Minibinder design review: a Parabacteroides peptidyl-prolyl cis-trans isomerase

The site on this Parabacteroides peptidyl-prolyl cis-trans isomerase mixes oily and charged chemistry. Aromatic and aliphatic side chains lie among acidic groups and an arginine, spread over helices and loops, so a binder has to cover nonpolar surface without stranding charges away from water. Structures and outcomes here are computed rather than measured, with each change in binding reflecting how a structure prediction model judges that variant's interface.

Target sequence: MRSIYAVACSAMVMLSAFTACSNDDNNSFELTPEQIAHYEKNREYIREKKQEKDADGKLVYEQLVKYGDTTLYRVIDRKAETPKYPTSSSNLNFELDGHFIDGTTFQNKIKENFVVGNLITGLKGVILETSVGDSIEAILPSTLGYDYQLGQGNIPFGSTLIFNYRVEEAK

Starting binder, 67 residues: MSKEERIKKIIELVENGQDEEALKLLRESSHSTKIAVFFRFLRIARNDKHAELVFSVLYEEYKANQQ

Each step is made on the best design so far and compared with it. Swap in F39L and the binder ends up, by prediction, binding much like the start. In helix 3, the phenylalanine lies against target F29, L31 and F157, while leucine keeps only F29. The wider reach of the ring seems dispensable, but the mutation brings no gain and is not kept.

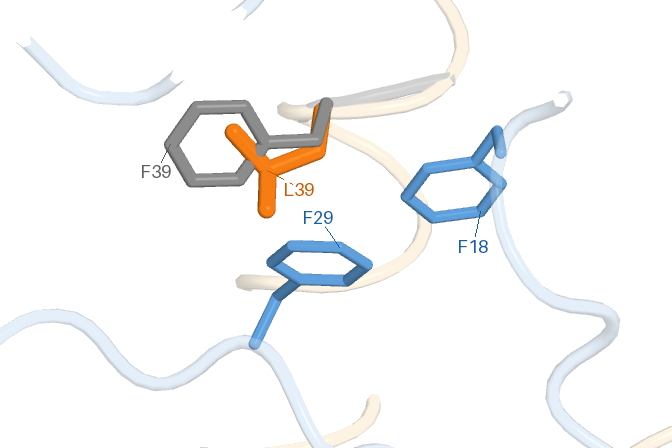
F39L beside target F18 and F29, with the old side chain gray, the new one orange and target residues blue. Only one of the repeated predictions is pictured each time, with dashes for its possible hydrogen bonds; the discussion ignores those that don't recur across predictions.

If we introduce F38Y, what we see is far looser predicted binding. Binder F38, in helix 3, rests on target L31 and Y39. The variant cannot be placed with confidence, so the cause must be inferred: the added hydroxyl may be costly to bury against this largely nonpolar patch.

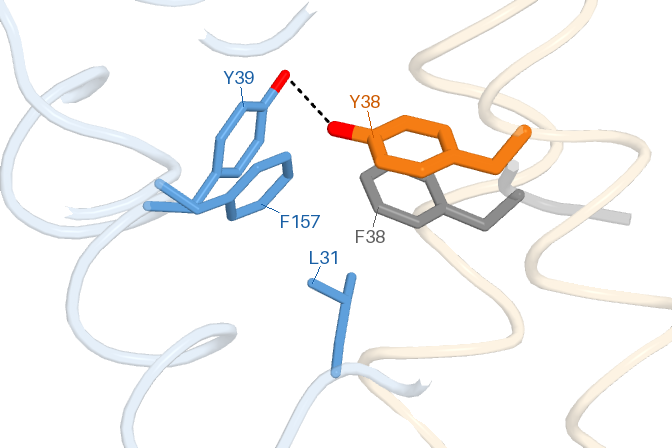
F38Y with target L31, Y39 and F157.

Carrying L42I and R43M in helix 3, the binder is predicted to be about as strong as the best design so far. Binder L42 touches target F157, whereas isoleucine only grazes target Y39, T143 and D147. Methionine gives up the arginine's hydrogen bond to the backbone of target Y148 but lies against target M14, A17, Y148 and L150, and binder I44 picks up target F18. New nonpolar contact may offset the losses. Neither mutation is kept.

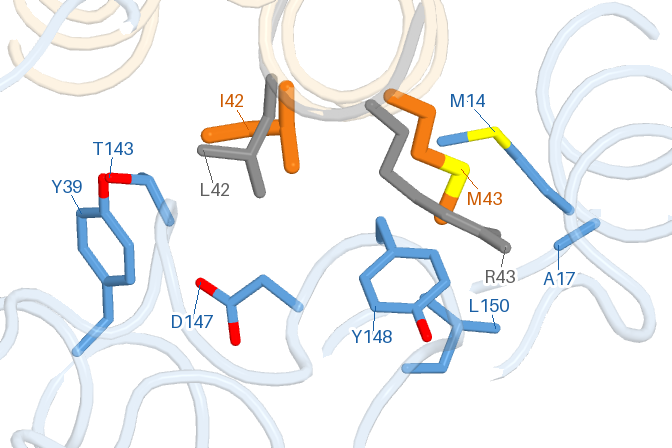
L42I and R43M among target M14, A17, Y39, T143, D147, Y148 and L150.

Swapped into helix 4, D48N and L58R greatly impair modelled binding. Binder D48 forms a salt bridge with target R43 and sits against target G68 and the like-charged D69, while binder L58 just brushes target I36. The variant has no reliable placement. Losing the salt bridge or bringing a charge near the isoleucine could be responsible.

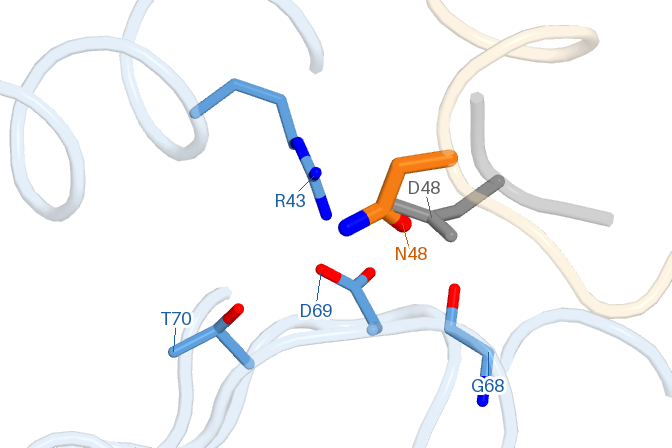
D48N with target R43, G68, D69 and T70.

Next to the best design so far, the variant with Y59H and Y62L is predicted to bind far worse. Both tyrosines project from helix 4 onto a target helix, Y59 meeting target E40 and Y62 covering target P33, I36 and A37. Smaller side chains may leave that surface poorly covered, though there is no dependable complex to inspect and neither mutation can be singled out.

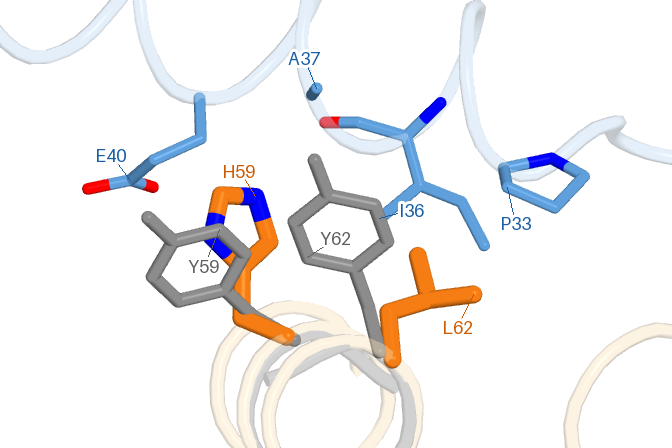
Y59H and Y62L with target P33, I36, A37 and E40.

Swap in F38Q and the binder ends up much weaker in the prediction, with no trustworthy position on the target. A flexible polar amide replaces the ring that meets target L31 and Y39. Together with F38Y, this suggests that the spot suits a wholly nonpolar side chain.

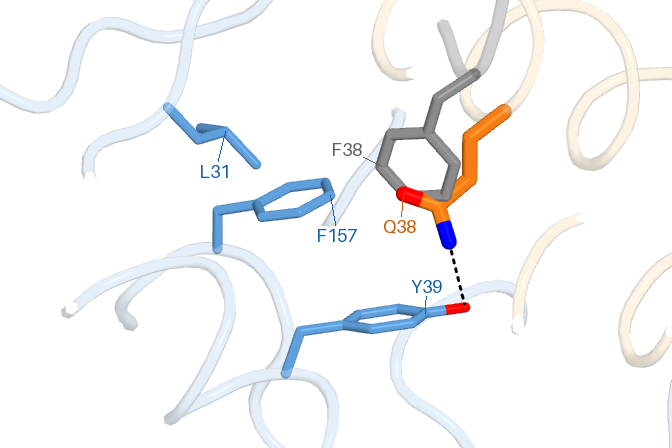
F38Q with target L31, Y39 and F157.

If we introduce Y59V, computed binding becomes much looser and the binder's placement uncertain. Valine is probably too short to reach target E40 as tyrosine does, and its branching near the backbone is a poor fit for a helix.

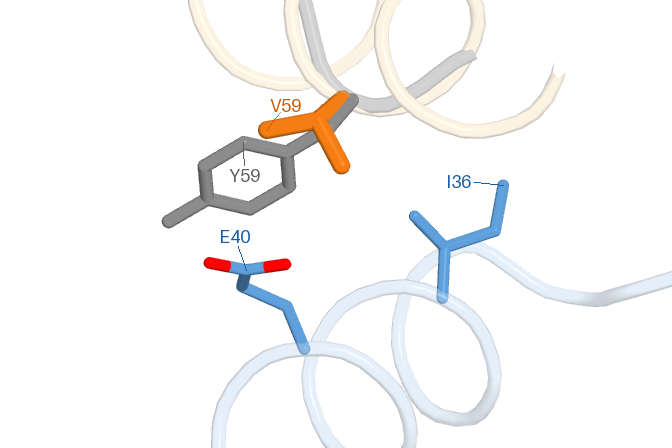
Y59V with target I36 and E40.

Carrying Y59E, the binder is expected to be far weaker than the best design so far. No clear complex emerges. Glutamate could repel target E40, but uncharged valine also fares badly, so loss of the broad tyrosine ring is the simpler shared explanation.

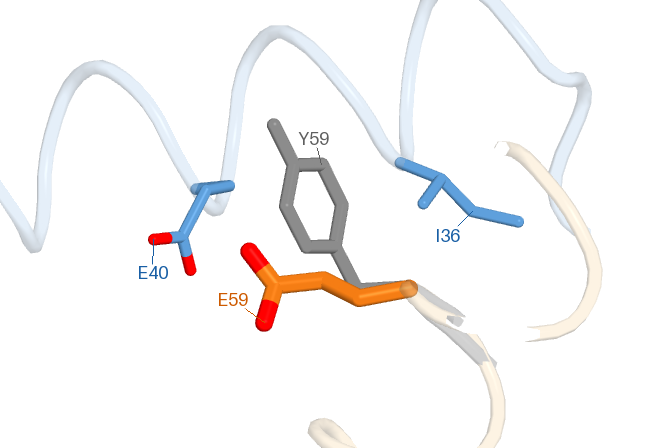
Y59E with target I36 and E40.

Swapped in together, F38Y and Y62L severely impair predicted binding. They alter the rings facing target L31 and Y39 and target P33, I36 and A37, and the model no longer settles on a binding mode. Since F38Y alone causes a large loss, this says little about Y62L.

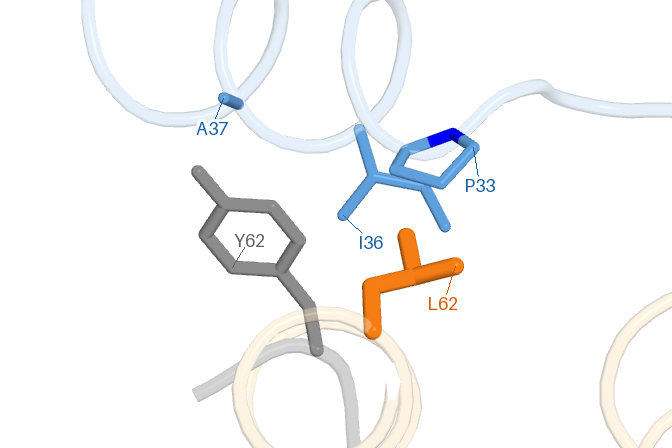
Y62L with target P33, I36 and A37.

Next to the best design so far, the R46V variant binds far worse in the model. Binder R46, in the loop between helices 3 and 4, only skims target T121, and the variant cannot be reliably positioned. The contacts do not explain so large a loss.

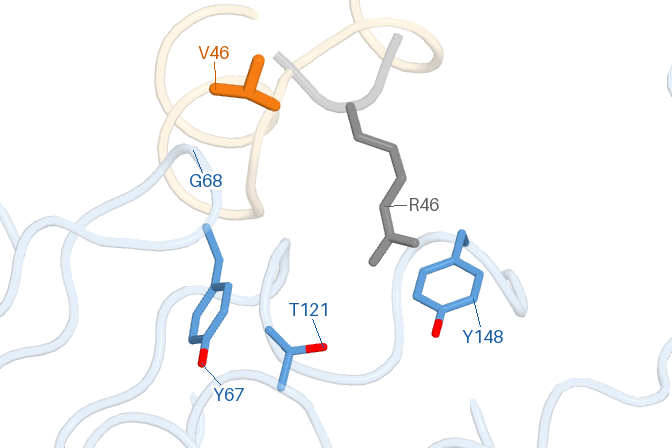
R46V with target Y67, G68, T121 and Y148.

Swap in E52Y and the binder ends up with far weaker predicted binding. Binder E52, in helix 4, forms a salt bridge with target R43, which a bulky neutral tyrosine cannot reproduce. That is a plausible cause, although the new arrangement is uncertain. The start remains the best design so far.

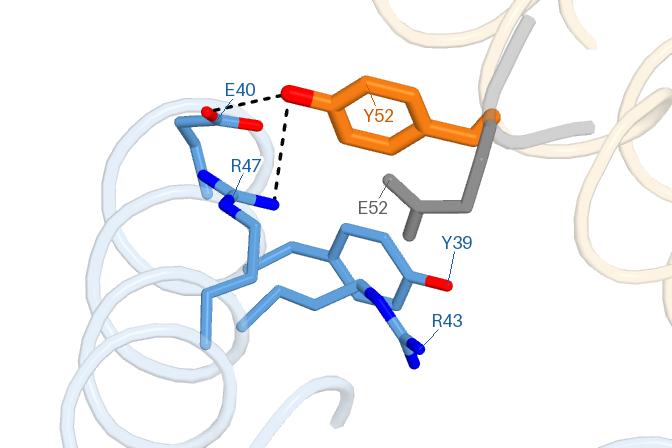
E52Y with target Y39, E40, R43 and R47.

If we introduce I35T, what we see is tighter predicted binding. In helix 3, isoleucine leans on target L31, whereas threonine meets target F29 and E30. Binder H31 and S32 also reach target E30, and H31 hydrogen bonds to the backbone of target L31. A smaller, more polar residue may let this target loop settle closer to the helix. I35T is carried forward.

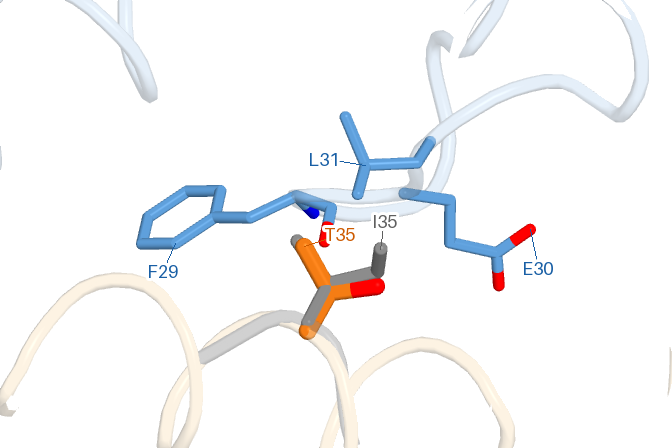
I35T with target F29, E30 and L31.

Carrying Y62I, the binder is predicted to be much weaker than the best design so far. Isoleucine retains target P33 and I36 but loses A37, and the binder shifts on the target. A hydrogen bond gained between binder R43 and the backbone of target Y148 does not make up for it. The tyrosine's length and flat face appear to help seat helix 4.

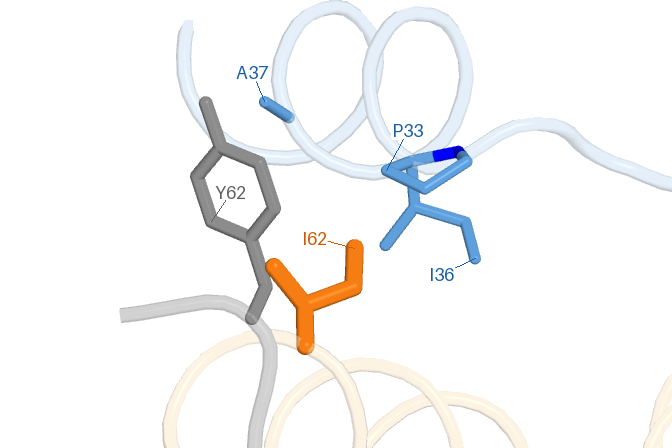
Y62I with target P33, I36 and A37.

Swapped into the best design so far, D48P boosts modelled binding. In this background the aspartate shows no salt bridge, yet still lies against target G68 and the acidic D69. Proline keeps both contacts, adds target T143 and removes the like-charge pairing. Relief of that repulsion may explain the gain, and proline's rigid ring is often well accommodated at the beginning of a helix, as here. D48P is kept alongside I35T.

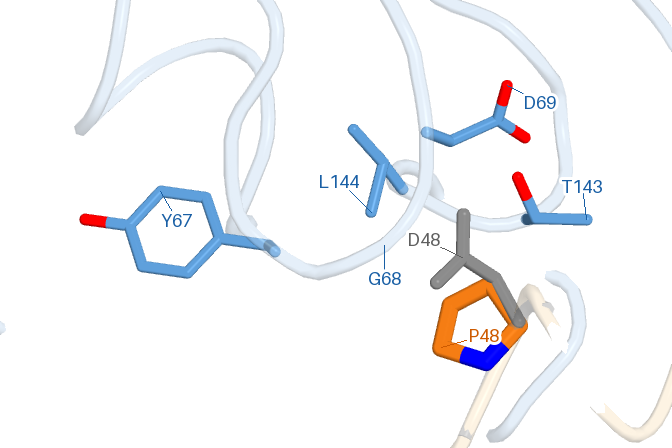
D48P with target Y67, G68, D69, T143 and L144.

Next to the best design so far, the variant with E52D and F55G is computed to bind far worse. Aspartate shortens the side chain that pairs with target R43. Glycine removes a ring lying across target I36, Y39 and E40, and may also loosen helix 4. With no credible complex, the loss could belong to either mutation or both.

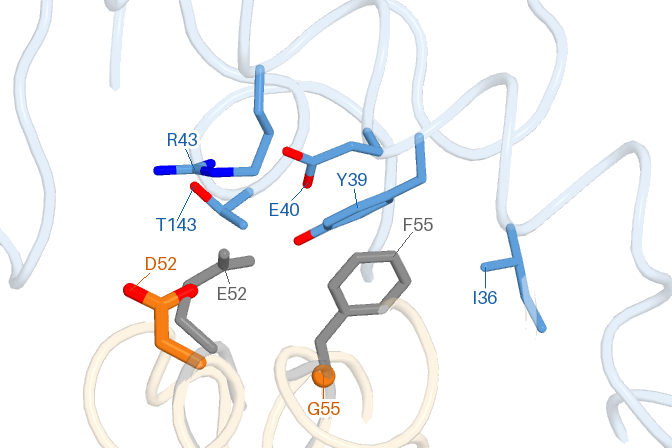
E52D and F55G with target I36, Y39, E40, R43 and T143.

Swap in F39L and R40Y and the binder ends up stronger in the prediction. Leucine trades the phenylalanine's contacts with target F29, L31 and F157 for target F18. Next along helix 3, where arginine has no consistent partner, tyrosine meets target M14. The binder shifts, its T35 leaves target F29, and its R43 moves a hydrogen bond from the backbone of target D147 to that of Y148. Aromatic rings pair well with methionine, which may help, but R40Y is never tested alone and the neutral F39L result comes from another background. Both mutations are carried forward.

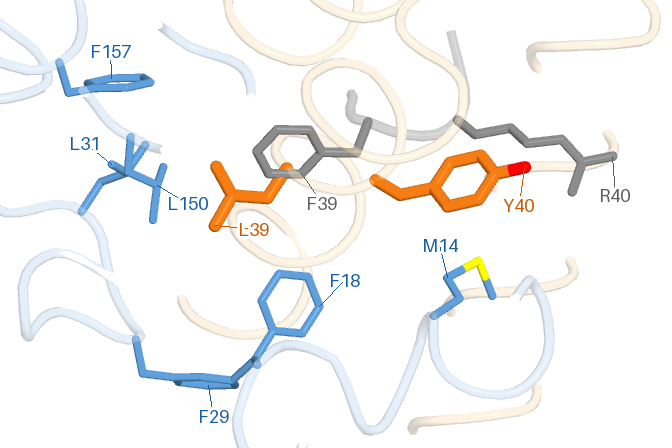
F39L and R40Y with target M14, F18, F29, L31, L150 and F157.

If we introduce I44V and R46L, predicted binding loosens. In helix 3, isoleucine only grazes target M14 and A17, while valine rests on target A11 and M14. Leucine in the loop keeps the arginine's contact with target Y148, and binder L39 gains target F157. These contacts do not account for the decline, though both variants that replace binder R46 fare worse. The pair is dropped.

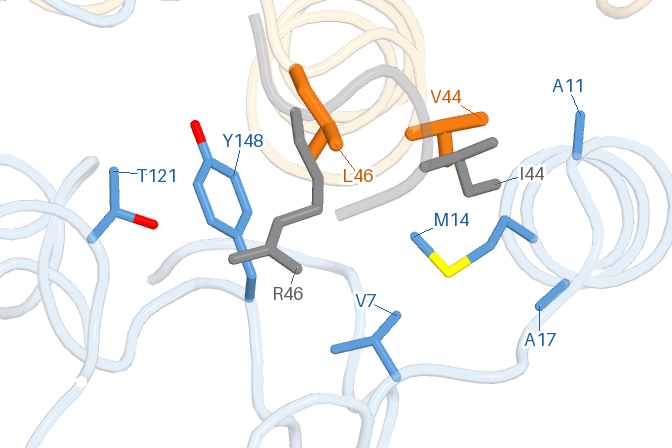
I44V and R46L with target V7, A11, M14, A17, T121 and Y148.

Carrying I7L and F38Y, the binder is expected to be weaker than the best design so far. Position 7, in helix 1, loses a faint touch on target L15. Tyrosine keeps the phenylalanine's contacts with target L31, Y39 and F157 and adds a hydrogen bond to Y39. Binder S32 and T35 gain target E30 and F29, respectively, but binder L42, P48 and F55 lose target F157, D69 and E40. Accommodating the hydroxyl may disturb neighbouring packing, in keeping with F38Y alone, although I7L could contribute. Neither is kept.

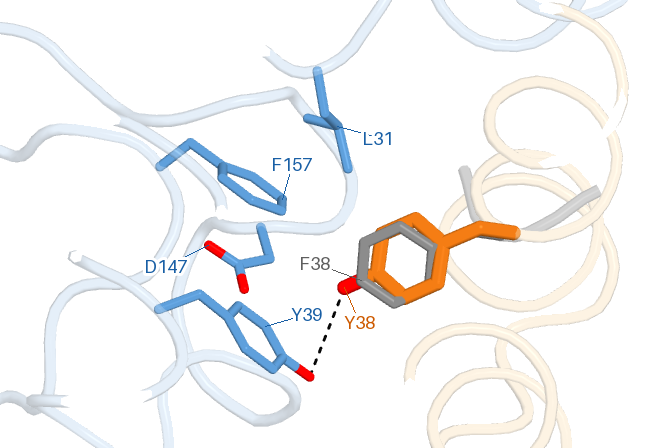
F38Y with target L31, Y39, D147 and F157.

Swapped into the best design so far, L42N impairs predicted binding. Leucine touches target D147 and F157, and asparagine retains only F157. Binder E52 also loses its packing against target R43, while binder E4, S32 and L39 gain target T19, E30 and F157, respectively. Since isoleucine is tolerated here alongside R43M, the likely difficulty is a polar amide beside an aromatic ring. L42N is not kept.

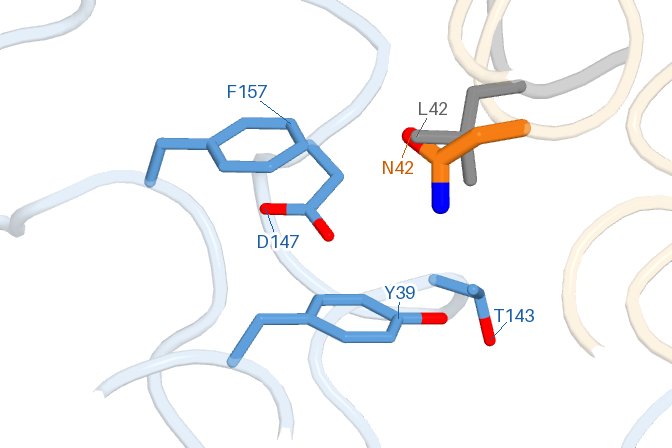
L42N with target Y39, T143, D147 and F157.

The best design overall carries I35T, F39L, R40Y and D48P. It is predicted to bind far better than the start, and its interface is modelled with confidence.

Final sequence: MSKEERIKKIIELVENGQDEEALKLLRESSHSTKTAVFLYFLRIARNPKHAELVFSVLYEEYKANQQ

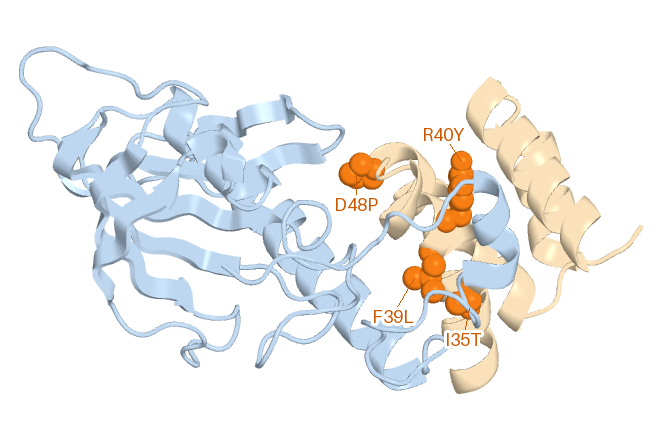
The whole final complex, with the target pale blue, the binder pale orange and the side chains from I35T, F39L, R40Y and D48P as orange spheres.

The predictions favor an interface carried by binder helices 3 and 4. On helix 3, they favor phenylalanine at 38 against target L31, Y39 and F157, an aliphatic residue at 42, threonine at 35 beside target E30 and L31, and the pairing of L39 and Y40 against target F18 and M14. On helix 4, they favor proline at 48 near target D69, glutamate at 52 to pair with target R43, and large aromatics at 55, 59 and 62 along the target helix from P33 to E40, though the evidence for 55 comes only from a double mutation.

They disfavor polar groups at binder positions 38 and 42, an acid beside target D69, smaller side chains in the aromatic row of helix 4, and loss of the glutamate facing target R43. They also favor leaving arginine at binder position 46, for reasons its contacts do not reveal.